User: The target is a bacterial Appr-1-p processing domain-containing protein, or possibly one domain of it.

Target sequence: MTTGGLLSARYVIHTVGPVWRGGEKGEPDILGSCYRNCLRLAAEKGLQSIAFPSIGTGAYGYPVEEAAPVALSAVATFLRKEKKAPGLVRFVLFNVETLRAYHEAIEVL

The starting antibody Fv: VH: EVQLQQSGAELVRAGSSVKMSCKASGYTFTASYMNWVKQRPGQGLEWIGYIDAEDGETKYNEKFKGKTTLTVDKSSSTAYMQLRSLTSEDSAVYFCAREPLYNLYPRFDYWGQGTTLTVSS VL: DISMTQGTSSLSARLGDRVTISCRASQDIKRLLNWYQQKPDGTVSLLIYYTSRLRSGVPSRFSGSGSGTDYSLTISTLEQEDIATYFCQQSRNLPFTFGGGTKLEIK

In silico complex, binder last:
């Protein structure tokens, strides 16, 4: 974790998502752990907010329709169980396909 | 590759307790819930409860509260179910079944082979 | 508790037949409906989750459909290895609940 410098964020958390190999090699578990670990660090630092991209859905090839349910499940579970969790978790999504996948996944929560 | 190996058949007396095991391999044990399911002869399947393999949080079907205790041993990747105050109604096959922790579509994607419990008077 | 009803407890069909197994929930389960297969030896495996998503490795002759309270499992072309008991299961609310099962036999 590094400081944000001139960014409006206080910290930048560096994480590496799984390379997609069809979904049967533990990719959902690895992806979910990425979100949980970032949230745990944010809670340990007492941060009130955190923002995420869609981890792993770029060059690593994780399909957005598969990634969105994993991401949202990991966040929802953490917020339910952890009292020190950030009060705001934001997903910053840069294209319509990704936004649609997360919007549809939210409706299942 | 993923395997859930359950302990062997049990023959026990009414009024006693039994503890059966479910040893997991081929996946990250702590990235899952372990569910337990009862099947009596000629009857369907009943969900007993689950345990979160990471933090030990449990949820029980109300029918089995007080009857059942679920535990895990992370170091051996093993889930346990204890049944107490046994009666003939507890004679059944008991399955352990994995539920992925990070999912919006809960499902039991791997099942153990089952443990047969017979309770004698 | 959400009760699950499989209207047929036993079903006979011929090899090659199209077979449909129904499942009804006592309330809307938002498509959170799974299908499991129990072989005669007692082995249980997941076939379909979230109504229509085939688990990896499940033959494409299996399909699932439905919404609200009414769901079905279809085997397009029945094969000998499909002889089993089929259970639906809702995963909308705890406690998770199963249908009573449909035993499929070759006539």

Where is the site?

Reply: It is mostly helical. Target D29, G32 and R36 line one side, P69, S73 and K81 run through the middle, and A105 and V108 lie near the C-terminus. VH CDR-H3 sits across it, while acidic CDR-H2 residues pair with target R80 and K81. Numbering is sequential along each chain, not by an antibody scheme.

All structures here are predicted, and every binding outcome is computed from them rather than measured.

User: Round one makes VH A31L and VH L104P. What happens?

Reply: The predicted effect is strongly negative. VH A31 originally touches target D29, and VH L104 rests against target P69, L72, S73, A105, V108 and L109. The variant has no reliable pose. Proline restricts the backbone and removes its NH, which may disturb CDR-H3, but the substitutions are not separated. The start remains the working design.

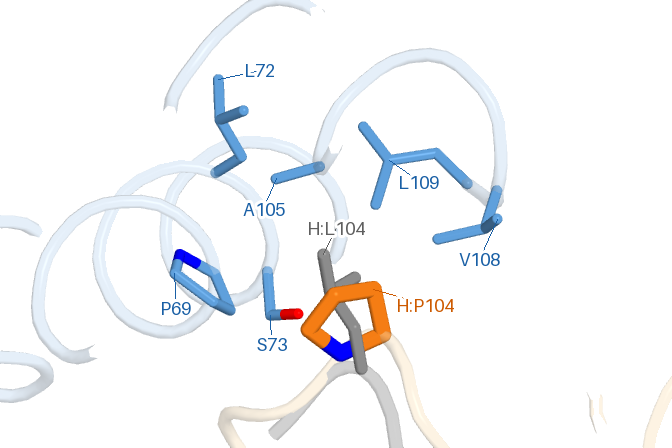
VH L104P near target P69, S73 and V108, with the old side chain gray, the new one orange and target residues blue. Dashes in these pictures mark polar contacts in a single prediction; the text follows the consensus of the predictions, so the two can differ.

User: What about VH L101Q with VH L104Y?

Reply: This pair has a large negative predicted effect and is dropped. VH L101 only grazes target S73, whereas position 104 sits close against the helices, where tyrosine may be too bulky. With no dependable pose, that remains a guess.

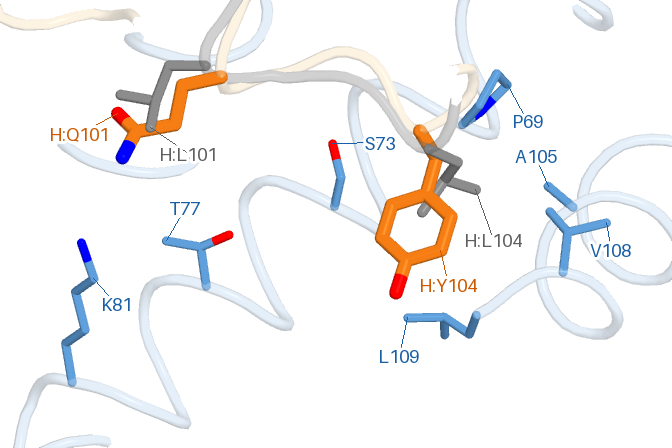
VH L104Y and L101Q with target P69, S73, T77 and V108.

User: And VH A31L with VH P100R?

Reply: The predicted effect is positive, and both enter the working design. VH L31 touches target D29 as alanine does. VH P100 has no lasting contact, but arginine reaches target P28 and forms a salt bridge with D29. That charge pairing is the likelier source of the gain, though it is not tested alone.

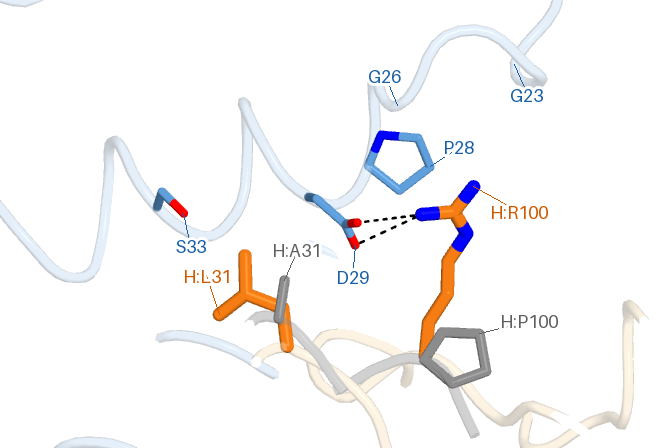
VH A31L and P100R beside target P28, D29 and S33.

User: What does VH L101H do?

Reply: Its predicted effect is neutral, so leucine stays. A glancing contact with target S73 becomes a backbone hydrogen bond. VH Y102 also gains target D29 and S33, and VL R92 bonds to the backbone of target V108. These extra contacts bring no clear benefit.

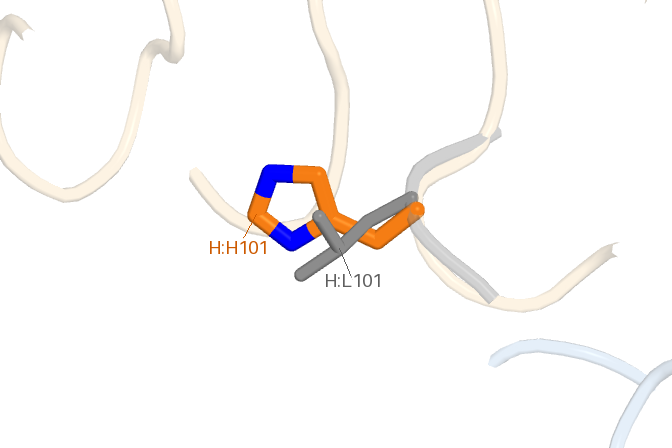
VH L101H, with no target residue near enough to draw.

User: How does VL Y50L fare?

Reply: The prediction is essentially unchanged, and tyrosine is retained. It only brushes target E104 and V108, while leucine makes no consistent contact, so there seems little to lose in this pose.

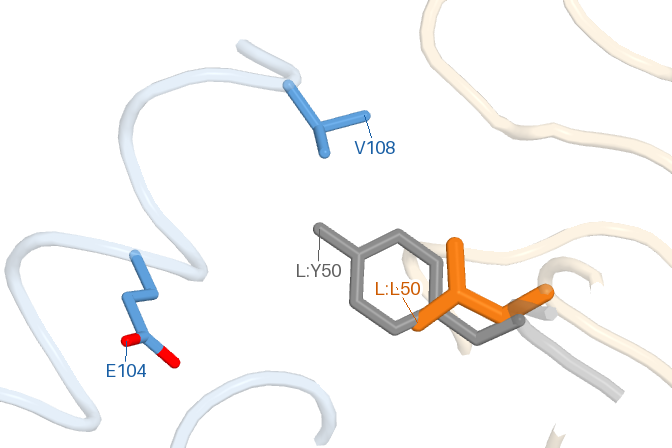
VL Y50L with target E104 and V108.

User: The next round combines VH Y102W and VL R55K.

Reply: Together they have a positive predicted effect and join the working design. Tyrosine at VH 102 covers target G32 and A74; tryptophan adds D29, S33, R36 and S73. Glycine and alanine leave room on a helix surface, which plausibly suits a broad, flat ring. VL K55 loses arginine's salt bridge with target E24, so tryptophan probably drives the gain, although neither is tried alone.

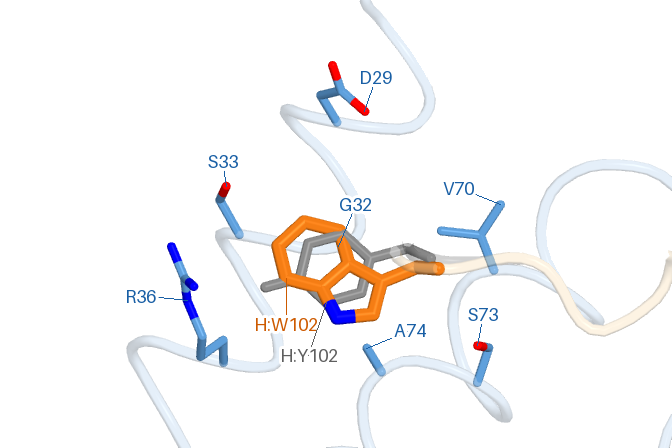
VH Y102W among target D29, G32, S33, R36, S73 and A74.

User: What comes of VH L104F with VL R53S?

Reply: The predicted effect is negative, and neither is kept. Phenylalanine retains most of leucine's contacts but loses target P69. VL R53 lies against target E65 and hydrogen-bonds to its backbone, which the short serine no longer reaches. Either loss could matter.

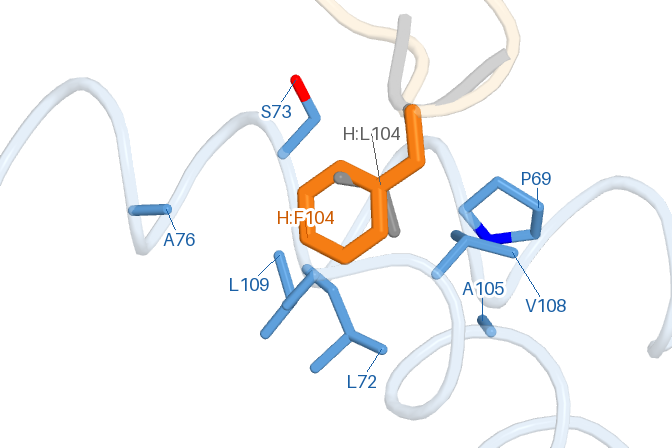
VH L104F with target P69, L72, S73, A105 and L109.

User: And VH L31E alone?

Reply: It is strongly negative in the prediction, so leucine stays. Where leucine simply touches target D29, glutamate brings a like charge close. It does form a salt bridge with target R36, but repulsion apparently outweighs that.

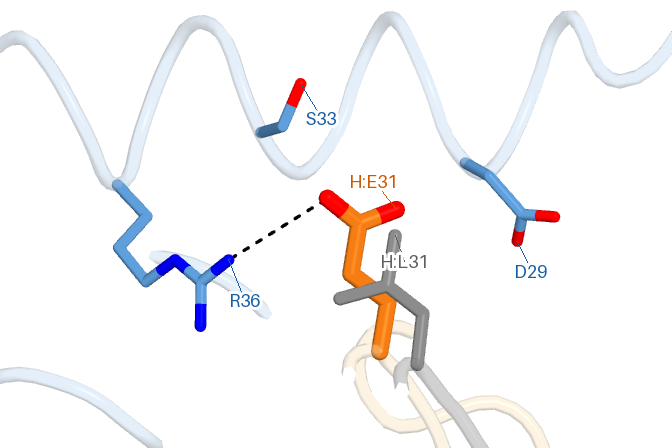
VH L31E with target D29, S33 and R36.

User: What if VH N103L accompanies VL R53L?

Reply: The predicted effect is negative, leaving the working design as it is. Position 103 trades its backbone hydrogen bond to target S73 for a faint touch, and VL L53 loses target E65. VH L104 also lets go of target L72 and S73, and VH Y105 of P69. CDR-H3 seems to sit less snugly, despite a new salt bridge between VH E54 and target R40.

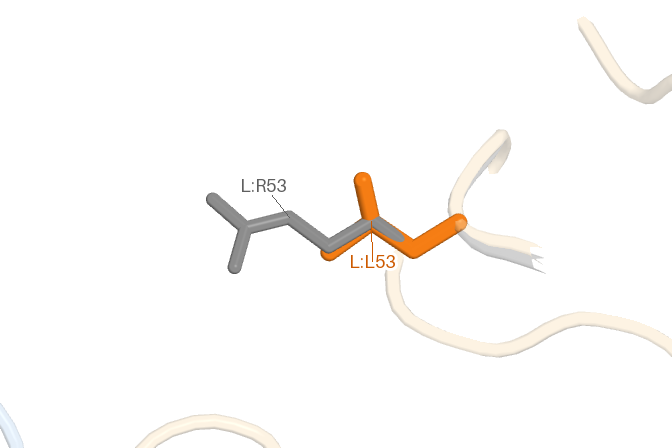
VL R53L, with the old binder laid onto the new pose and no target residue close enough to draw.

User: How about VH R100N and VH Y105V?

Reply: The pair is set aside with a large negative predicted effect. No trustworthy pose emerges. Asparagine cannot reproduce arginine's salt bridge with target D29, and valine is much smaller than the ring lying on target P69 and V108, so both sides of the loop may lose support.

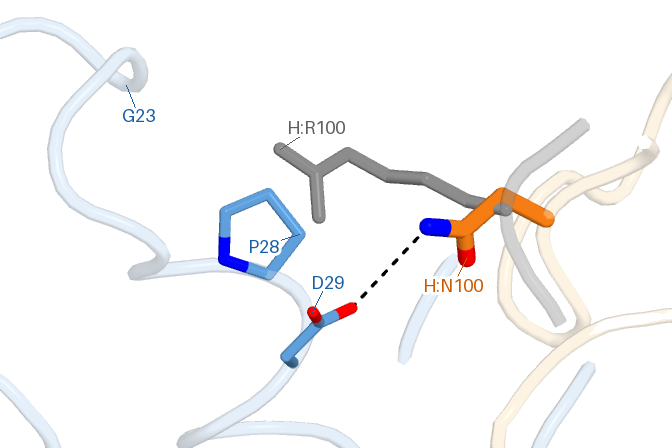
VH R100N near target G23, P28 and D29.

User: What follows from VH W102K with VL R92W?

Reply: The predicted effect is heavily negative, and both are discarded. In the working design, VH W102 spreads around target G32 and A74, and VL R92 hydrogen-bonds to the backbone of target V108. The variant cannot be placed with confidence. A flexible lysine is presumably a poor replacement for the flat ring, but the VL substitution may contribute too.

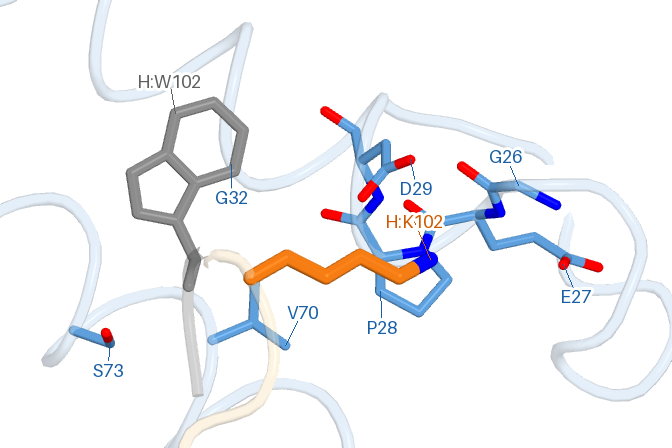
VH W102K near target D29, G32 and S73, with the variant laid onto the earlier design's pose.

User: And VH R100V with VH Y105L?

Reply: Here the prediction is strongly negative, so neither carries forward. Valine hardly reaches target D29, giving up the salt bridge and the P28 contact. Leucine keeps target P69 but loses V108. This suggests that length and charge at 100, ring size at 105, or both, matter.

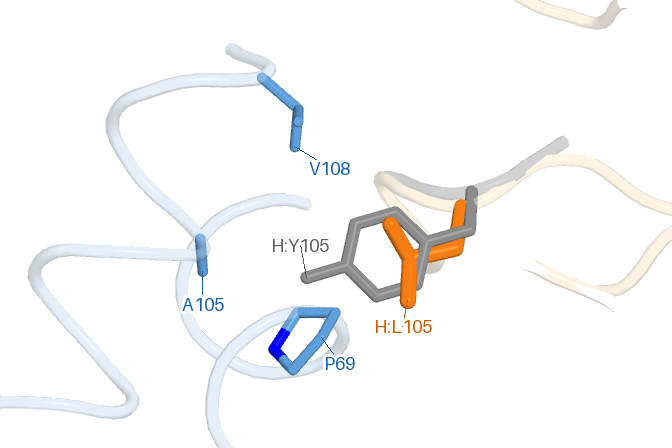
VH Y105L with target P69, A105 and V108.

User: What does VH L104F do by itself?

Reply: Its predicted effect is negative, and it is not adopted. Phenylalanine touches the same target residues as leucine: P69, L72, S73, A105 and L109. The contacts do not explain the decline, though crowding is possible.

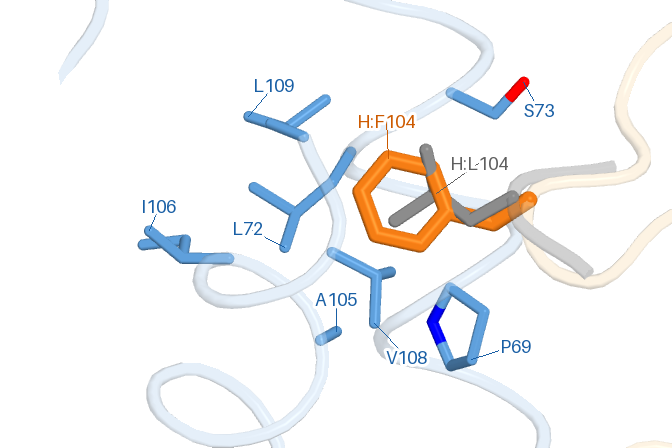
VH L104F among target P69, L72, S73, A105 and L109.

User: And VH L104A?

Reply: The predicted effect is strongly positive, and alanine enters the working design. It gives up target L72, S73, A105 and L109, but keeps P69 and forms a backbone-to-backbone hydrogen bond with it. VH Y105 gains target A105, VL Y50 settles against E104, and VL R53 forms a salt bridge with E66.

A small side chain probably lets the binder sit closer. That fits the results with phenylalanine and tyrosine, while proline lacks the NH needed for this bond.

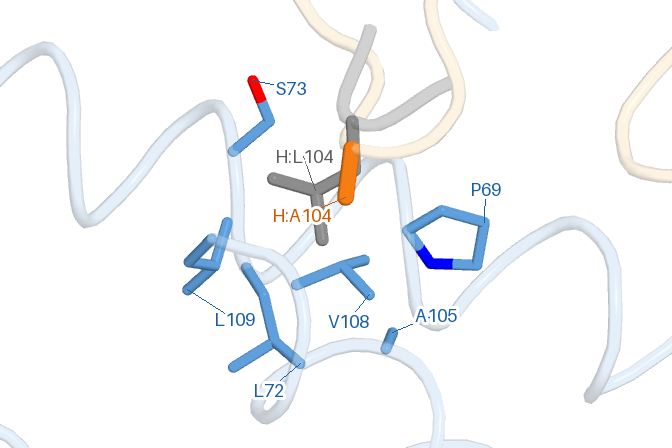
VH L104A with target P69, L72, S73 and A105.

User: What happens with VL K30D?

Reply: A negative effect is predicted, so lysine remains. Its long side chain lies against target V108, which aspartate only skims. The VL R53 salt bridge to target E66 and the VL R92 bond to V108 also disappear. Shorter reach, or added negative charge near target E107, may unsettle this edge.

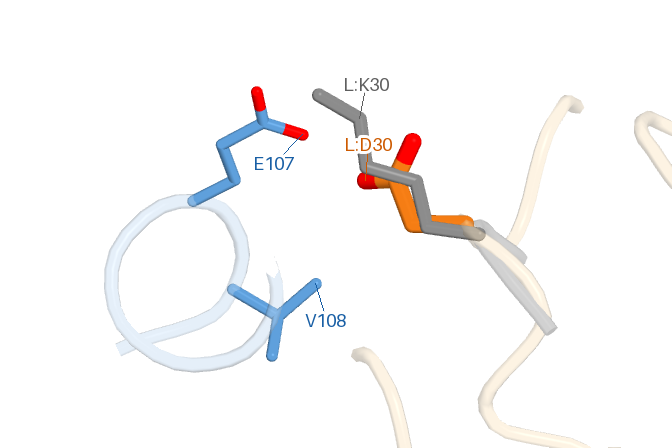
VL K30D beside target E107 and V108.

User: How do VH L31N and VH Y105L fare together?

Reply: Their predicted effect is large and negative, and both are left out. Asparagine still touches target D29. Leucine at 105 keeps only target P69, losing A105 and V108, and VL R92 loses its bond to V108. The missing ring is the likelier cause, though Y105L is never tested alone.

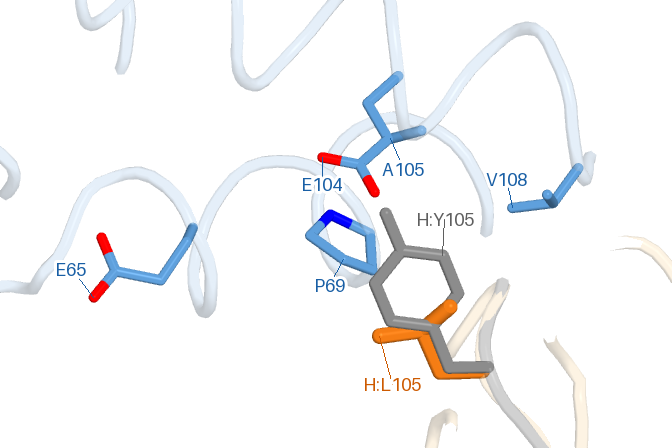
VH Y105L with target P69, E104, A105 and V108.

User: What about VH W102Y with VH N103T?

Reply: The predicted effect is negative, and the working design stands. Threonine preserves the backbone bond to target S73, but tyrosine covers only target G32 and A74. VL R53 loses its E66 salt bridge and VL R92 its V108 bond. The smaller footprint is consistent with tryptophan's apparent value, although threonine may share responsibility.

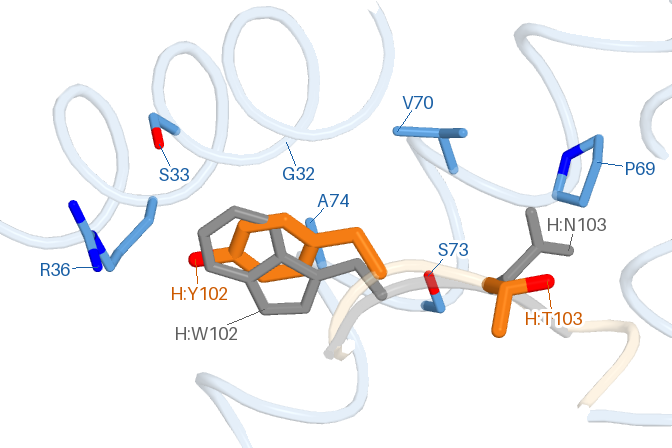
VH W102Y and N103T with target G32, R36, S73 and A74.

User: Which design is best overall?

Reply: The one carrying VH A31L, P100R, Y102W and L104A with VL R55K. It is predicted to bind far better than the start, with a confidently modelled interface.

Final sequences: VH: EVQLQQSGAELVRAGSSVKMSCKASGYTFTLSYMNWVKQRPGQGLEWIGYIDAEDGETKYNEKFKGKTTLTVDKSSSTAYMQLRSLTSEDSAVYFCARERLWNAYPRFDYWGQGTTLTVSS VL: DISMTQGTSSLSARLGDRVTISCRASQDIKRLLNWYQQKPDGTVSLLIYYTSRLKSGVPSRFSGSGSGTDYSLTISTLEQEDIATYFCQQSRNLPFTFGGGTKLEIK

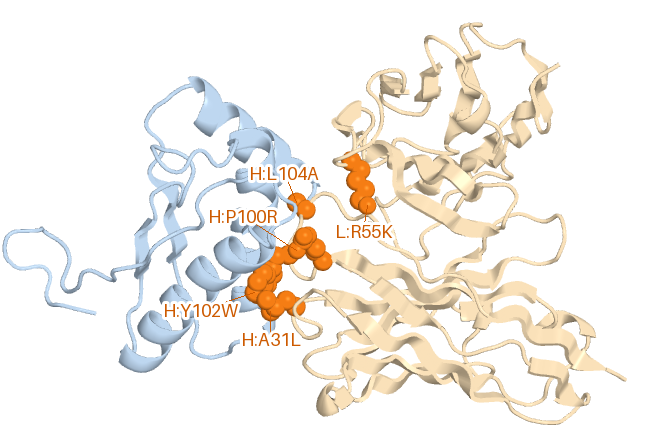
The final complex, with the target pale blue, the binder pale orange and side chains that differ from the start as orange spheres.

User: What does this target want from a binder?

Reply: The predictions favor a close-fitting CDR-H3. That means arginine at VH 100 for target D29, tryptophan at VH 102 over G32 and A74, a backbone bond from VH 103 to S73, small alanine at VH 104 against P69, and tyrosine at VH 105 across P69, A105 and V108. Alanine has the most direct support, because the other gains come from paired substitutions.

Around that core, the modelled interface pairs acidic VH CDR-H2 residues with target R36 and K81. Long, basic VL side chains hold the other edge, with R53 at target E65 and E66, and K30 and R92 at V108.

The predictions disfavor acids at VH 31 or VL 30, aromatic bulk and probably proline at VH 104, and pairs of substitutions that shorten VH 100, 102 or 105 or VL 53.